Stepwise mutation of a minibinder against the mitochondrial 10 kDa heat shock protein

The target was the mitochondrial 10 kDa heat shock protein of Clupeocephala, the co-chaperonin of Hsp60. Its binding site combined an N-terminal loop with neighbouring strands and presented hydrophobic side chains among mostly basic charged groups.

Target sequence: MALAFRKFLPLLDRVLVERLTAETVTKGGIMLPEKSQGKVLQATVVAVGPGSKGNLQPISVKVGEKVLLPEYGGTKVILDDKDYFLFRDGDILGKYME

Starting sequence of the 79-residue helical binder: SPELEAMGEEPYEMMMEKGMDEEDVILQLQVTRQELAELYVELEENAGDEEKAAEIIEEIEEFEVLEEVILEYWEYLQQ

Co-folded model of the target and the binder:
Amino acid sequence: MALAFRKFLPLLDRVLVERLTAETVTKGGIMLPEKSQGKVLQATVVAVGPGSKGNLQPISVKVGEKVLLPEYGGTKVILDDKDYFLFRDGDILGKYME
Amino acid sequence: SPELEAMGEEPYEMMMEKGMDEEDVILQLQVTRQELAELYVELEENAGDEEKAAEIIEEIEEFEVLEEVILEYWEYLQQ
């Protein structure tokens, strides 16, 4: 459950994510970006904003989905001594379907 | 303004419903101001693209409304 995130409100089209660990990515069989070092680009969505311009541009991802992040960007948000990252929905490169 | 007031009502209510305290609001404000700073840089980088610049300006205006709402909520907490 994402109850711990009720104290941060992603605004407009922003999506709060938690990056997967390097160990989690490797053991799960998720492909790392080829020769990418130092930054895990896979993440789990933990909170979503209401969307831009009301519901005219709804958020494309949902809480709990795994997504691929761009190599750059994102704003670090520290909640309860844990690192989260805020990205624009439109900057998320893709999501892993289940 | 009526536009400003209408845009800010839902976020204000959500912060109150979530029970956000002063530390939560300070973080919310810092993140919002960082988003604004990045949007101003993006606007300058895209000044020659009228369509893109207009989109960025609209987003700046929306975040500025939300920044004001966060400040109003912070003031409420201090009463």
């Amino acid at each position: 459950m994402a109850l711990a995130f009720r104290k941060f409100l992603p605004l407009l089209d922003r999506v709060l994510v938690e990056r997967l660990t390097a160990e989690t990515v490797t053991k799960g069989g998720i492909m790392l970006p080829e020769k990418s070092q130092g930054k895990v680009l896979q993440a789990t969505v933990v909170a979503v904003g209401p969307g831009s311009k009301g519901n005219l541009q709804p958020i494309s991802v949902k809480v709990g989905e795994k997504v691929l992040l761009p190599e750059y960007g994102g704003t670090k948000v520290i909640l309860d001594d844990k690192d989260y990252f805020l990205f624009r929905d439109g900057d998320i490169l893709g999501k892993y379907m289940e | 303004s009526p536009e400003l007031e209408a845009m800010g009502e839902e976020p204000y209510e959500m912060m109150m419903e979530k029970g956000m305290d002063e530390e939560d609001v300070i973080l919310q404000l810092q993140v919002t101001r960082q988003e604004l700073a990045e949007l101003y840089v993006e606007l300058e980088e895209n000044a020659g693209d009228e369509e893109k610049a207009a989109e960025i300006i609209e987003e700046i205006e929306e975040f500025e409304v939300l920044e004001e709402v966060i400040l109003e909520y912070w003031e409420y907490l201090q009463q």

All structures and effects on binding described here came from computation, and none was measured. Each mutant of the binder was compared with the reference, the best design up to that point.

In the starting model, binder helix 2 and the following loop lay against target Arg6, Lys7 and Leu9. Helix 3 crossed target Phe8 and the strand running from Thr75 to Leu79, while helix 4 covered target Leu11, Leu12 and Arg14.

Leu39Tyr/Glu62Tyr left the modelled interface essentially unchanged. In helix 3, Leu39 had only grazed target Arg14 and Arg88, and the tyrosine merely brushed target Asp91. In helix 4, Tyr62 kept the glutamate's contact with target Leu12, reached Arg88 and hydrogen-bonded to Asp13. The binder shifted, however, losing the hydrogen bond from its Glu35 to target Thr75, so gains and losses may have cancelled. The starting design remained the reference.

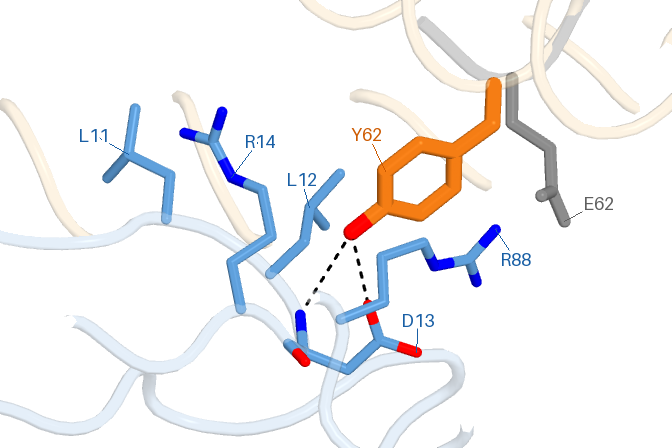
Glu62Tyr near target Leu12, Asp13 and Arg88, with the old binder laid onto the new pose, the old side chain gray, the new one orange and target residues blue. Dashes in these pictures mark polar contacts in a single prediction; only those that persist from model to model count as bonds in the text.

With Leu27Phe/Leu39Trp, the modelled interface deteriorated sharply. Phe27 in helix 3 retained the leucine's contacts with target Val77 and Leu79 and added Phe8, while Trp39 scarcely reached target Arg14. Binder Glu42 lost its salt bridge to target Arg88, and binder Phe63 left target Leu11, suggesting that the added bulk disturbed the fit elsewhere.

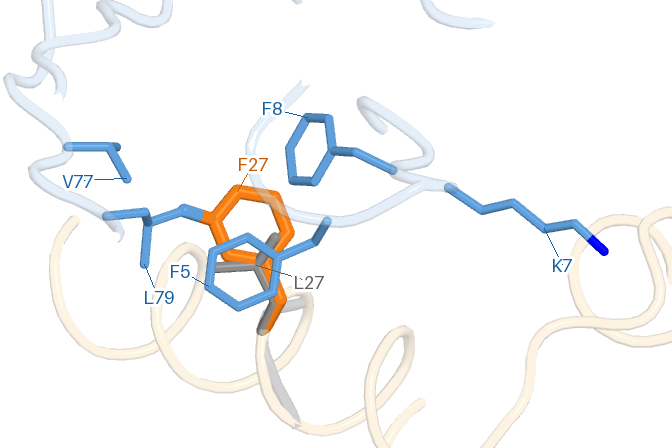
Leu27Phe beside target Phe8, Val77 and Leu79, with the old binder superimposed on the new pose.

Glu35Pro/Glu62Pro caused a large deterioration, and the binder could not be placed reliably. Glu35 in helix 3 had formed a salt bridge with target Arg14 and a hydrogen bond with Thr75, while Glu62 had rested on target Leu12. Proline lacks both the carboxylate and the backbone amide hydrogen used within a helix, so lost contacts and helix distortion were both plausible causes.

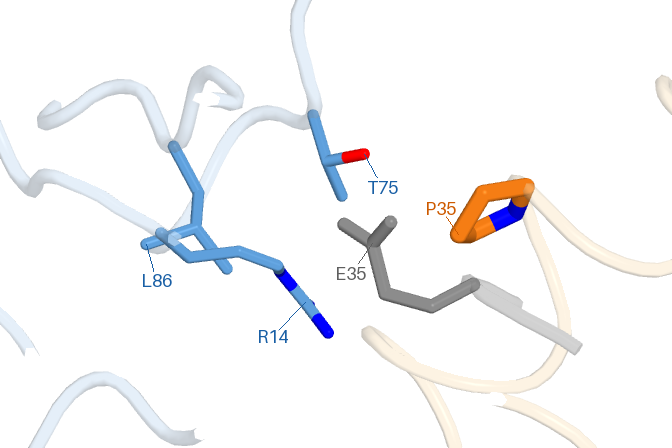
Glu35Pro with target Arg14, Thr75 and Leu86.

The helix 4 mutant Glu59Arg/Phe63Tyr worsened the modelled interface. Glu59 had paired with target Arg14, despite lying near the acidic Asp13, whereas Arg59 faced the like charge of target Arg88. Phe63 had covered target Leu11, Leu12 and Arg14; in the shifted pose, Tyr63 kept only Leu12 of these and hydrogen-bonded to target Asp13. That bond apparently could not offset the repulsion and lost packing.

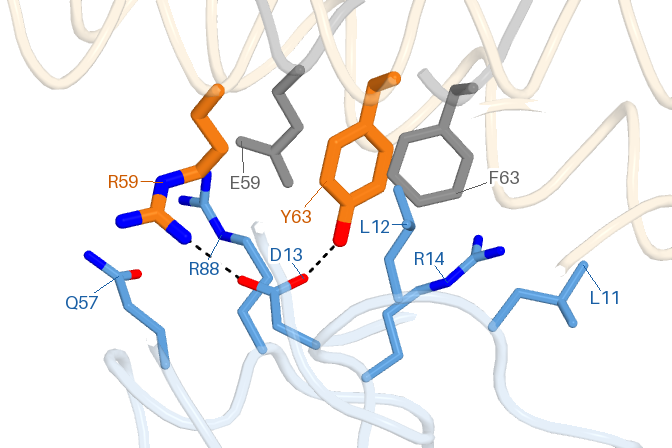
Glu59Arg and Phe63Tyr among target Leu11, Leu12, Asp13, Arg14 and Arg88.

Asp24Ser/Glu58Lys made little difference to the modelled interface. Asp24 in helix 3 had lain against target Lys7, which the smaller serine hardly reached, and position 58 in helix 4 lost a marginal contact with target Lys53. As the binder shifted, its Pro11 and Met14 met target Leu11, perhaps compensating for contacts lost elsewhere. Neither mutation was kept.

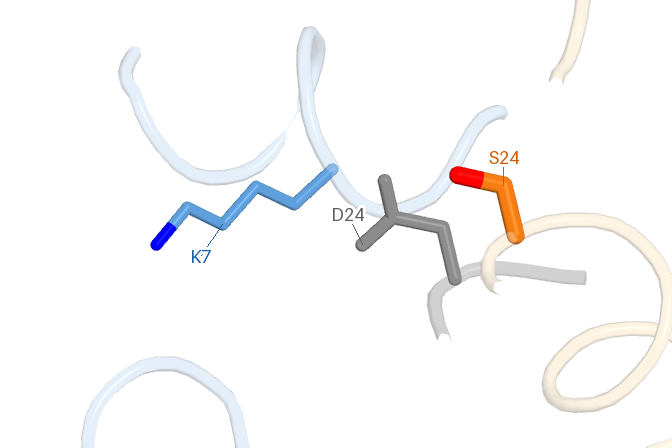
Asp24Ser next to target Lys7.

The modelled interface deteriorated with Leu27Met/Phe63Met. Leu27 had fitted against target Val77 and Leu79, and Phe63 against target Leu11, Leu12 and Arg14, but both methionines made only glancing contacts. Hydrophobicity alone therefore seemed insufficient, with side-chain shape probably mattering at one or both positions.

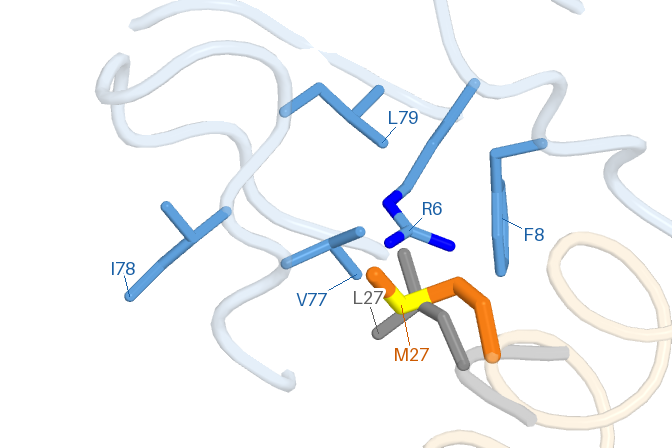
Leu27Met facing target Phe8, Val77, Ile78 and Leu79.

Glu35Tyr/Leu39Glu made the modelled interface far worse and yielded no dependable binding geometry. The tyrosine removed the carboxylate that had engaged target Arg14 and Thr75. An acid one helical turn away, where Leu39 had skirted target Arg14 and Arg88, evidently did not substitute for it and may have done harm of its own.

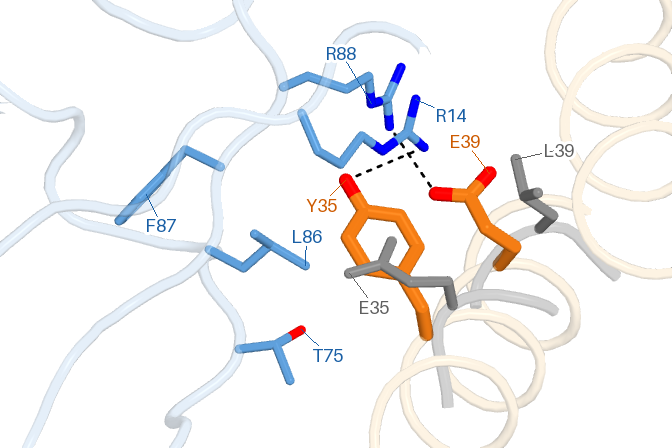
Glu35Tyr and Leu39Glu with target Arg14, Thr75, Leu86 and Arg88.

For Lys18Glu/Asp24Glu, the result was a poorer modelled interface. Position 18 in helix 2 moved from target Arg6 to Leu9, while Glu24 left target Lys7 for Phe8 and the backbone of Leu9. Although acids might seem suited to this basic loop, neither formed a salt bridge, and the shifted binder lost the one between its Glu42 and target Arg88.

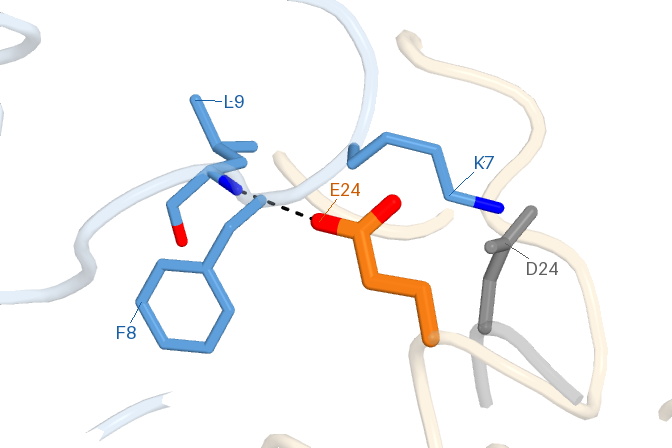
Asp24Glu along target Lys7, Phe8 and Leu9.

Pro2Ala/Met20Phe improved the modelled interface and became the reference. Position 2 in helix 1 had no persistent target contact before or after. In the loop following helix 2, Met20 had touched only target Lys7, whereas Phe20 spread across Lys7, Phe8 and Leu9. The broad ring on this largely nonpolar surface was the likelier source of the gain, although it was not tested alone.

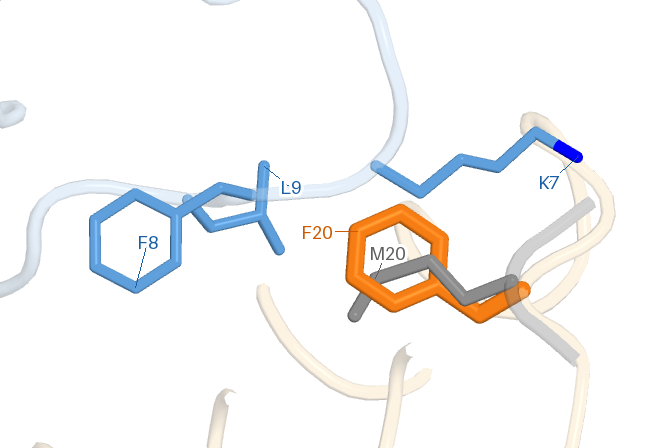
Met20Phe along target Lys7, Phe8 and Leu9.

With Glu3Tyr, the modelled interface deteriorated. Glu3 in helix 1 had made no lasting contact, while the tyrosine lay on target Pro50 and hydrogen-bonded to the backbone of Pro10. Binder Ala2 and Ala6 also reached target Pro50. These added contacts did not explain the result.

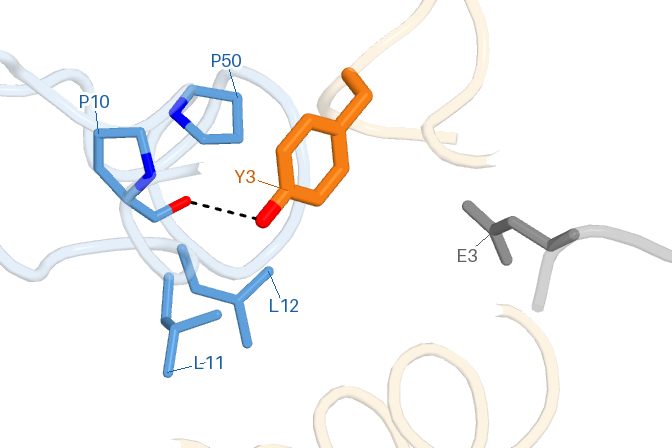
Glu3Tyr near target Pro10 and Pro50, with the old binder overlaid on the new pose.

Phe63Leu led to a worse modelled interface. In the reference, the helix 4 phenylalanine contacted target Leu12 and Arg14, but leucine retained only Leu12. This single mutation suggested that the ring's reach and flat face mattered, since an aromatic group can lie against both aliphatic and arginine side chains.

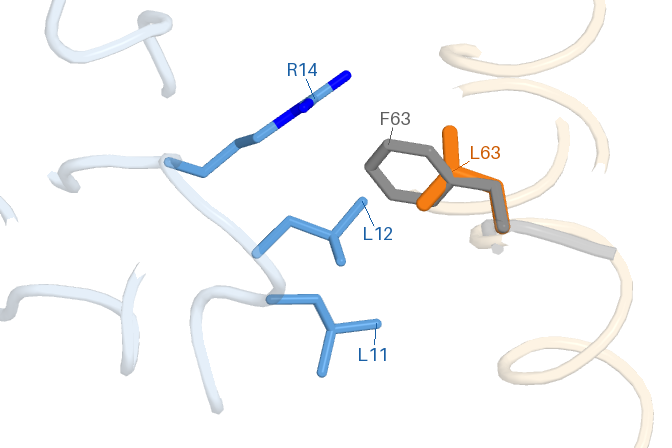
Phe63Leu beside target Leu11, Leu12 and Arg14.

A severe deterioration followed Phe20Gln/Phe63Glu. Gln20 kept target Leu9 but gave up Lys7 and Phe8. Glu63 traded packing against target Leu12 and Arg14 for a salt bridge to Arg14, which brought it near the like charge of target Asp13. The binder shifted and its Val31 left target Phe8, consistent with the two rings having helped to seat it.

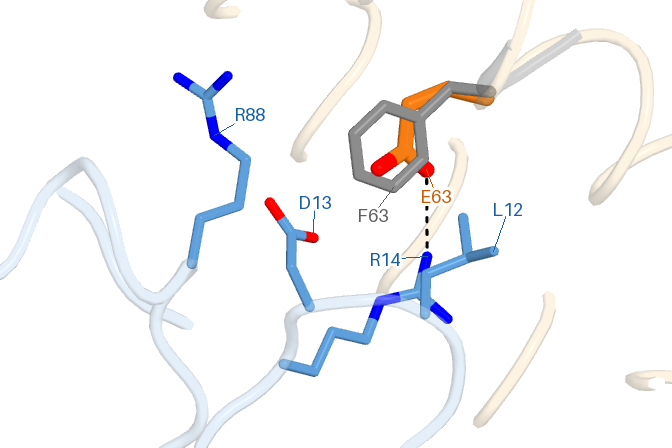
Phe63Glu near target Leu12, Asp13 and Arg14, with the old binder laid onto the new pose.

Leu36Ile improved the modelled interface and was carried into the reference. Neither side chain at this helix 3 position made sustained contact with the target, so the contacts offered no explanation. An indirect effect on the binder's own packing was possible.

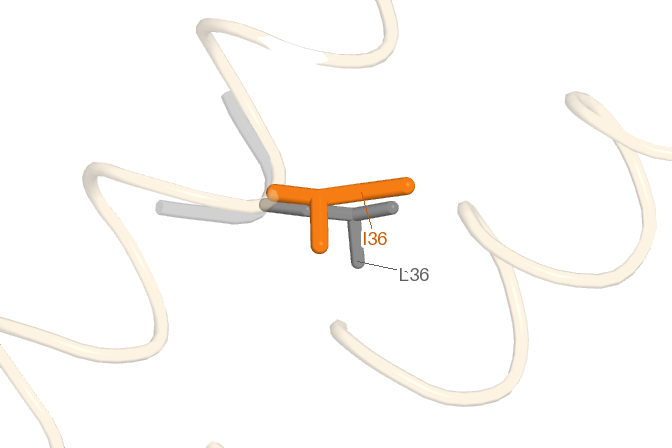
Leu36Ile, with no target residue near enough to be drawn.

The modelled interface deteriorated greatly with Asp21Tyr/Gln34Thr. In the binder loop, Tyr21 still touched target Arg6 but could not preserve the aspartate's salt bridge to it. In helix 3, the shorter Thr34 lost the glutamine's contact with target Thr75. The pose shifted, and binder Asp24 lost a hydrogen bond to the backbone of target Lys7. Either mutation could have been responsible.

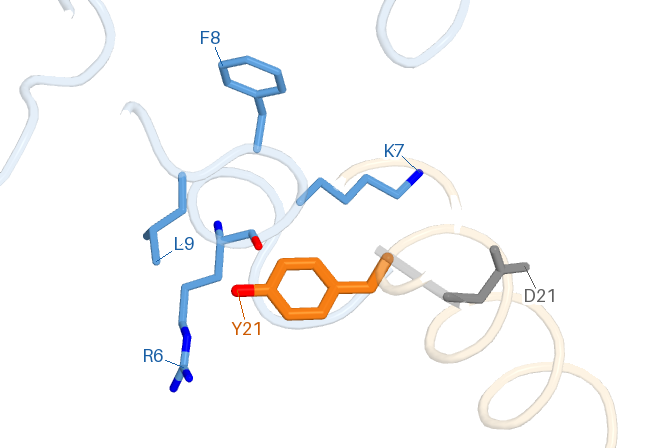
Asp21Tyr near target Arg6 and Lys7, with the old binder superimposed on the new pose.

Met14Gln/Glu38Lys gave a better modelled interface, and both mutations joined the reference. Gln14 in helix 2 rested on target Leu9 as methionine had. In helix 3, Glu38 had only skimmed target Thr75, whereas Lys38 hydrogen-bonded to it and to the backbone of Gly74. Binder Glu59 also gained a salt bridge to target Arg88. Lysine can donate a hydrogen bond to a backbone carbonyl, as a carboxylate cannot, which may explain the gain, though the mutations were not separated.

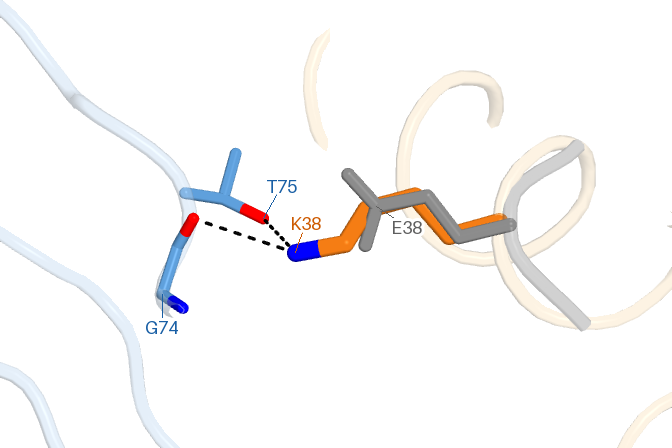
Glu38Lys beside target Gly74 and Thr75.

Glu62Pro/Phe63Tyr worsened the modelled interface. Pro62 settled against target Leu12, which the glutamate had only grazed in this reference, and Tyr63 kept the phenylalanine's contacts while adding a hydrogen bond to target Arg14. Binder Asp24, however, lost its salt bridge to target Lys7. Strain from proline in helix 4, or the cost of burying a hydroxyl, may have outweighed the local gains.

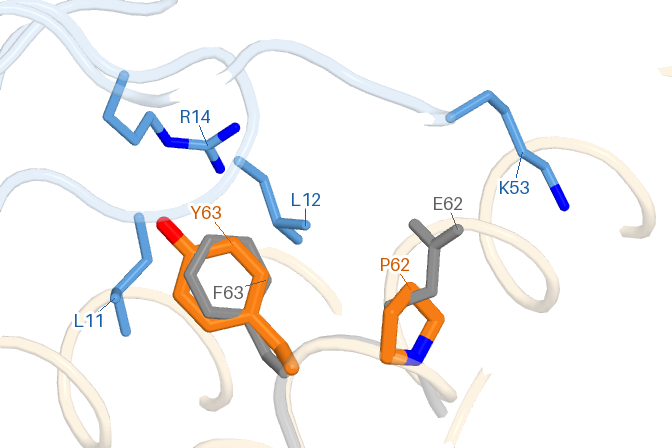
Glu62Pro and Phe63Tyr with target Leu11, Leu12, Arg14 and Lys53.

In the Glu59Tyr/Phe63Ile mutant, the modelled interface deteriorated. Tyr59 lay against target Leu12, Asp13, Arg14 and Arg88 and hydrogen-bonded to Asp13 and Arg14, but forfeited the glutamate's salt bridges to the arginines. Ile63 barely reached target Leu12 and left Leu11 and Arg14. The tyrosine's contacts apparently did not make up for the lost charge pairing and the missing ring at position 63.

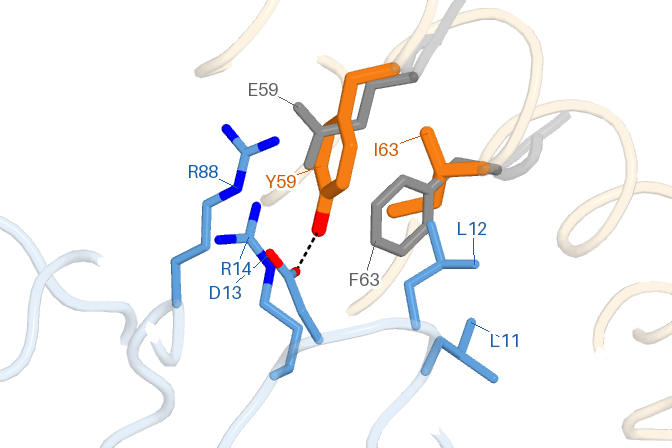
Glu59Tyr and Phe63Ile among target Leu11, Leu12, Asp13, Arg14 and Arg88.

Glu59Gln/Phe63Asp produced a much poorer modelled interface. Gln59 touched target Arg88 without the former salt bridges, and Asp63 paired with target Arg14 but no longer covered Leu11 and Leu12. The binder shifted, breaking the links from its Lys38 to target Thr75 and from its Glu42 to target Arg88. A salt bridge again seemed a poor exchange for aromatic packing at position 63.

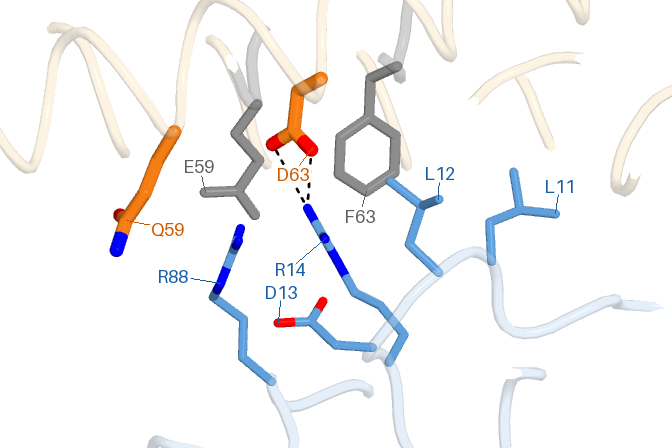
Glu59Gln and Phe63Asp facing target Leu11, Leu12, Asp13, Arg14 and Arg88.

The best design overall was Pro2Ala/Met14Gln/Met20Phe/Leu36Ile/Glu38Lys. Its interface was predicted with confidence and was greatly improved over that of the starting design.

Final sequence: SAELEAMGEEPYEQMMEKGFDEEDVILQLQVTRQEIAKLYVELEENAGDEEKAAEIIEEIEEFEVLEEVILEYWEYLQQ

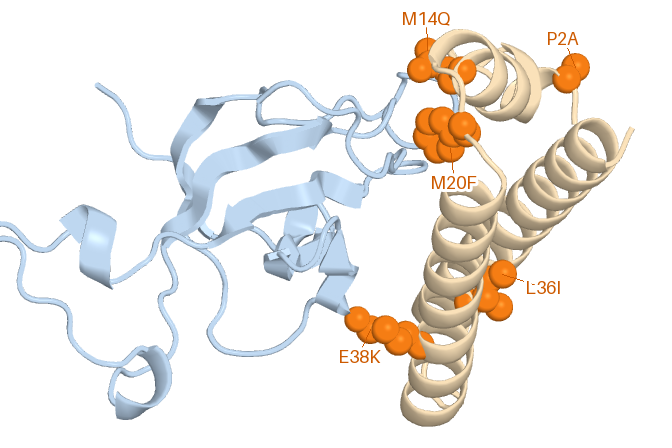
The whole final complex, with the target pale blue, the binder pale orange and side chains that differ from the start shown as orange spheres.

Taken together, the predictions favored a binder with two aromatic anchors: Phe20 on target Lys7, Phe8 and Leu9, and Phe63, supported by Leu66, on the target patch around Leu11 and Leu12. Every mutant that replaced Phe63 fared worse, although only leucine was tested alone. Between the anchors, binder Leu27 and Val31 supplied aliphatic packing against target Val77, and binder Gln28 hydrogen-bonded to the backbone of target Leu9. Away from the contact surface, isoleucine was preferred to leucine at binder position 36.

Around this core, the models favored acids facing the target's basic residues: binder Asp21, Glu23 and Asp24 at target Arg6, binder Glu35 and Glu59 at target Arg14, and binder Glu42 and Glu59 at target Arg88. Long polar side chains, Gln34 and Lys38, suited the region around target Thr75. The predictions argued, mostly from paired mutations, against removing the acids at binder positions 21, 35 and 59, placing proline within helices 3 and 4, or enlarging positions 27 and 39 together. Extra contacts alone did not ensure better predicted binding, and the favored changes left the aromatic anchors and established salt bridges in place.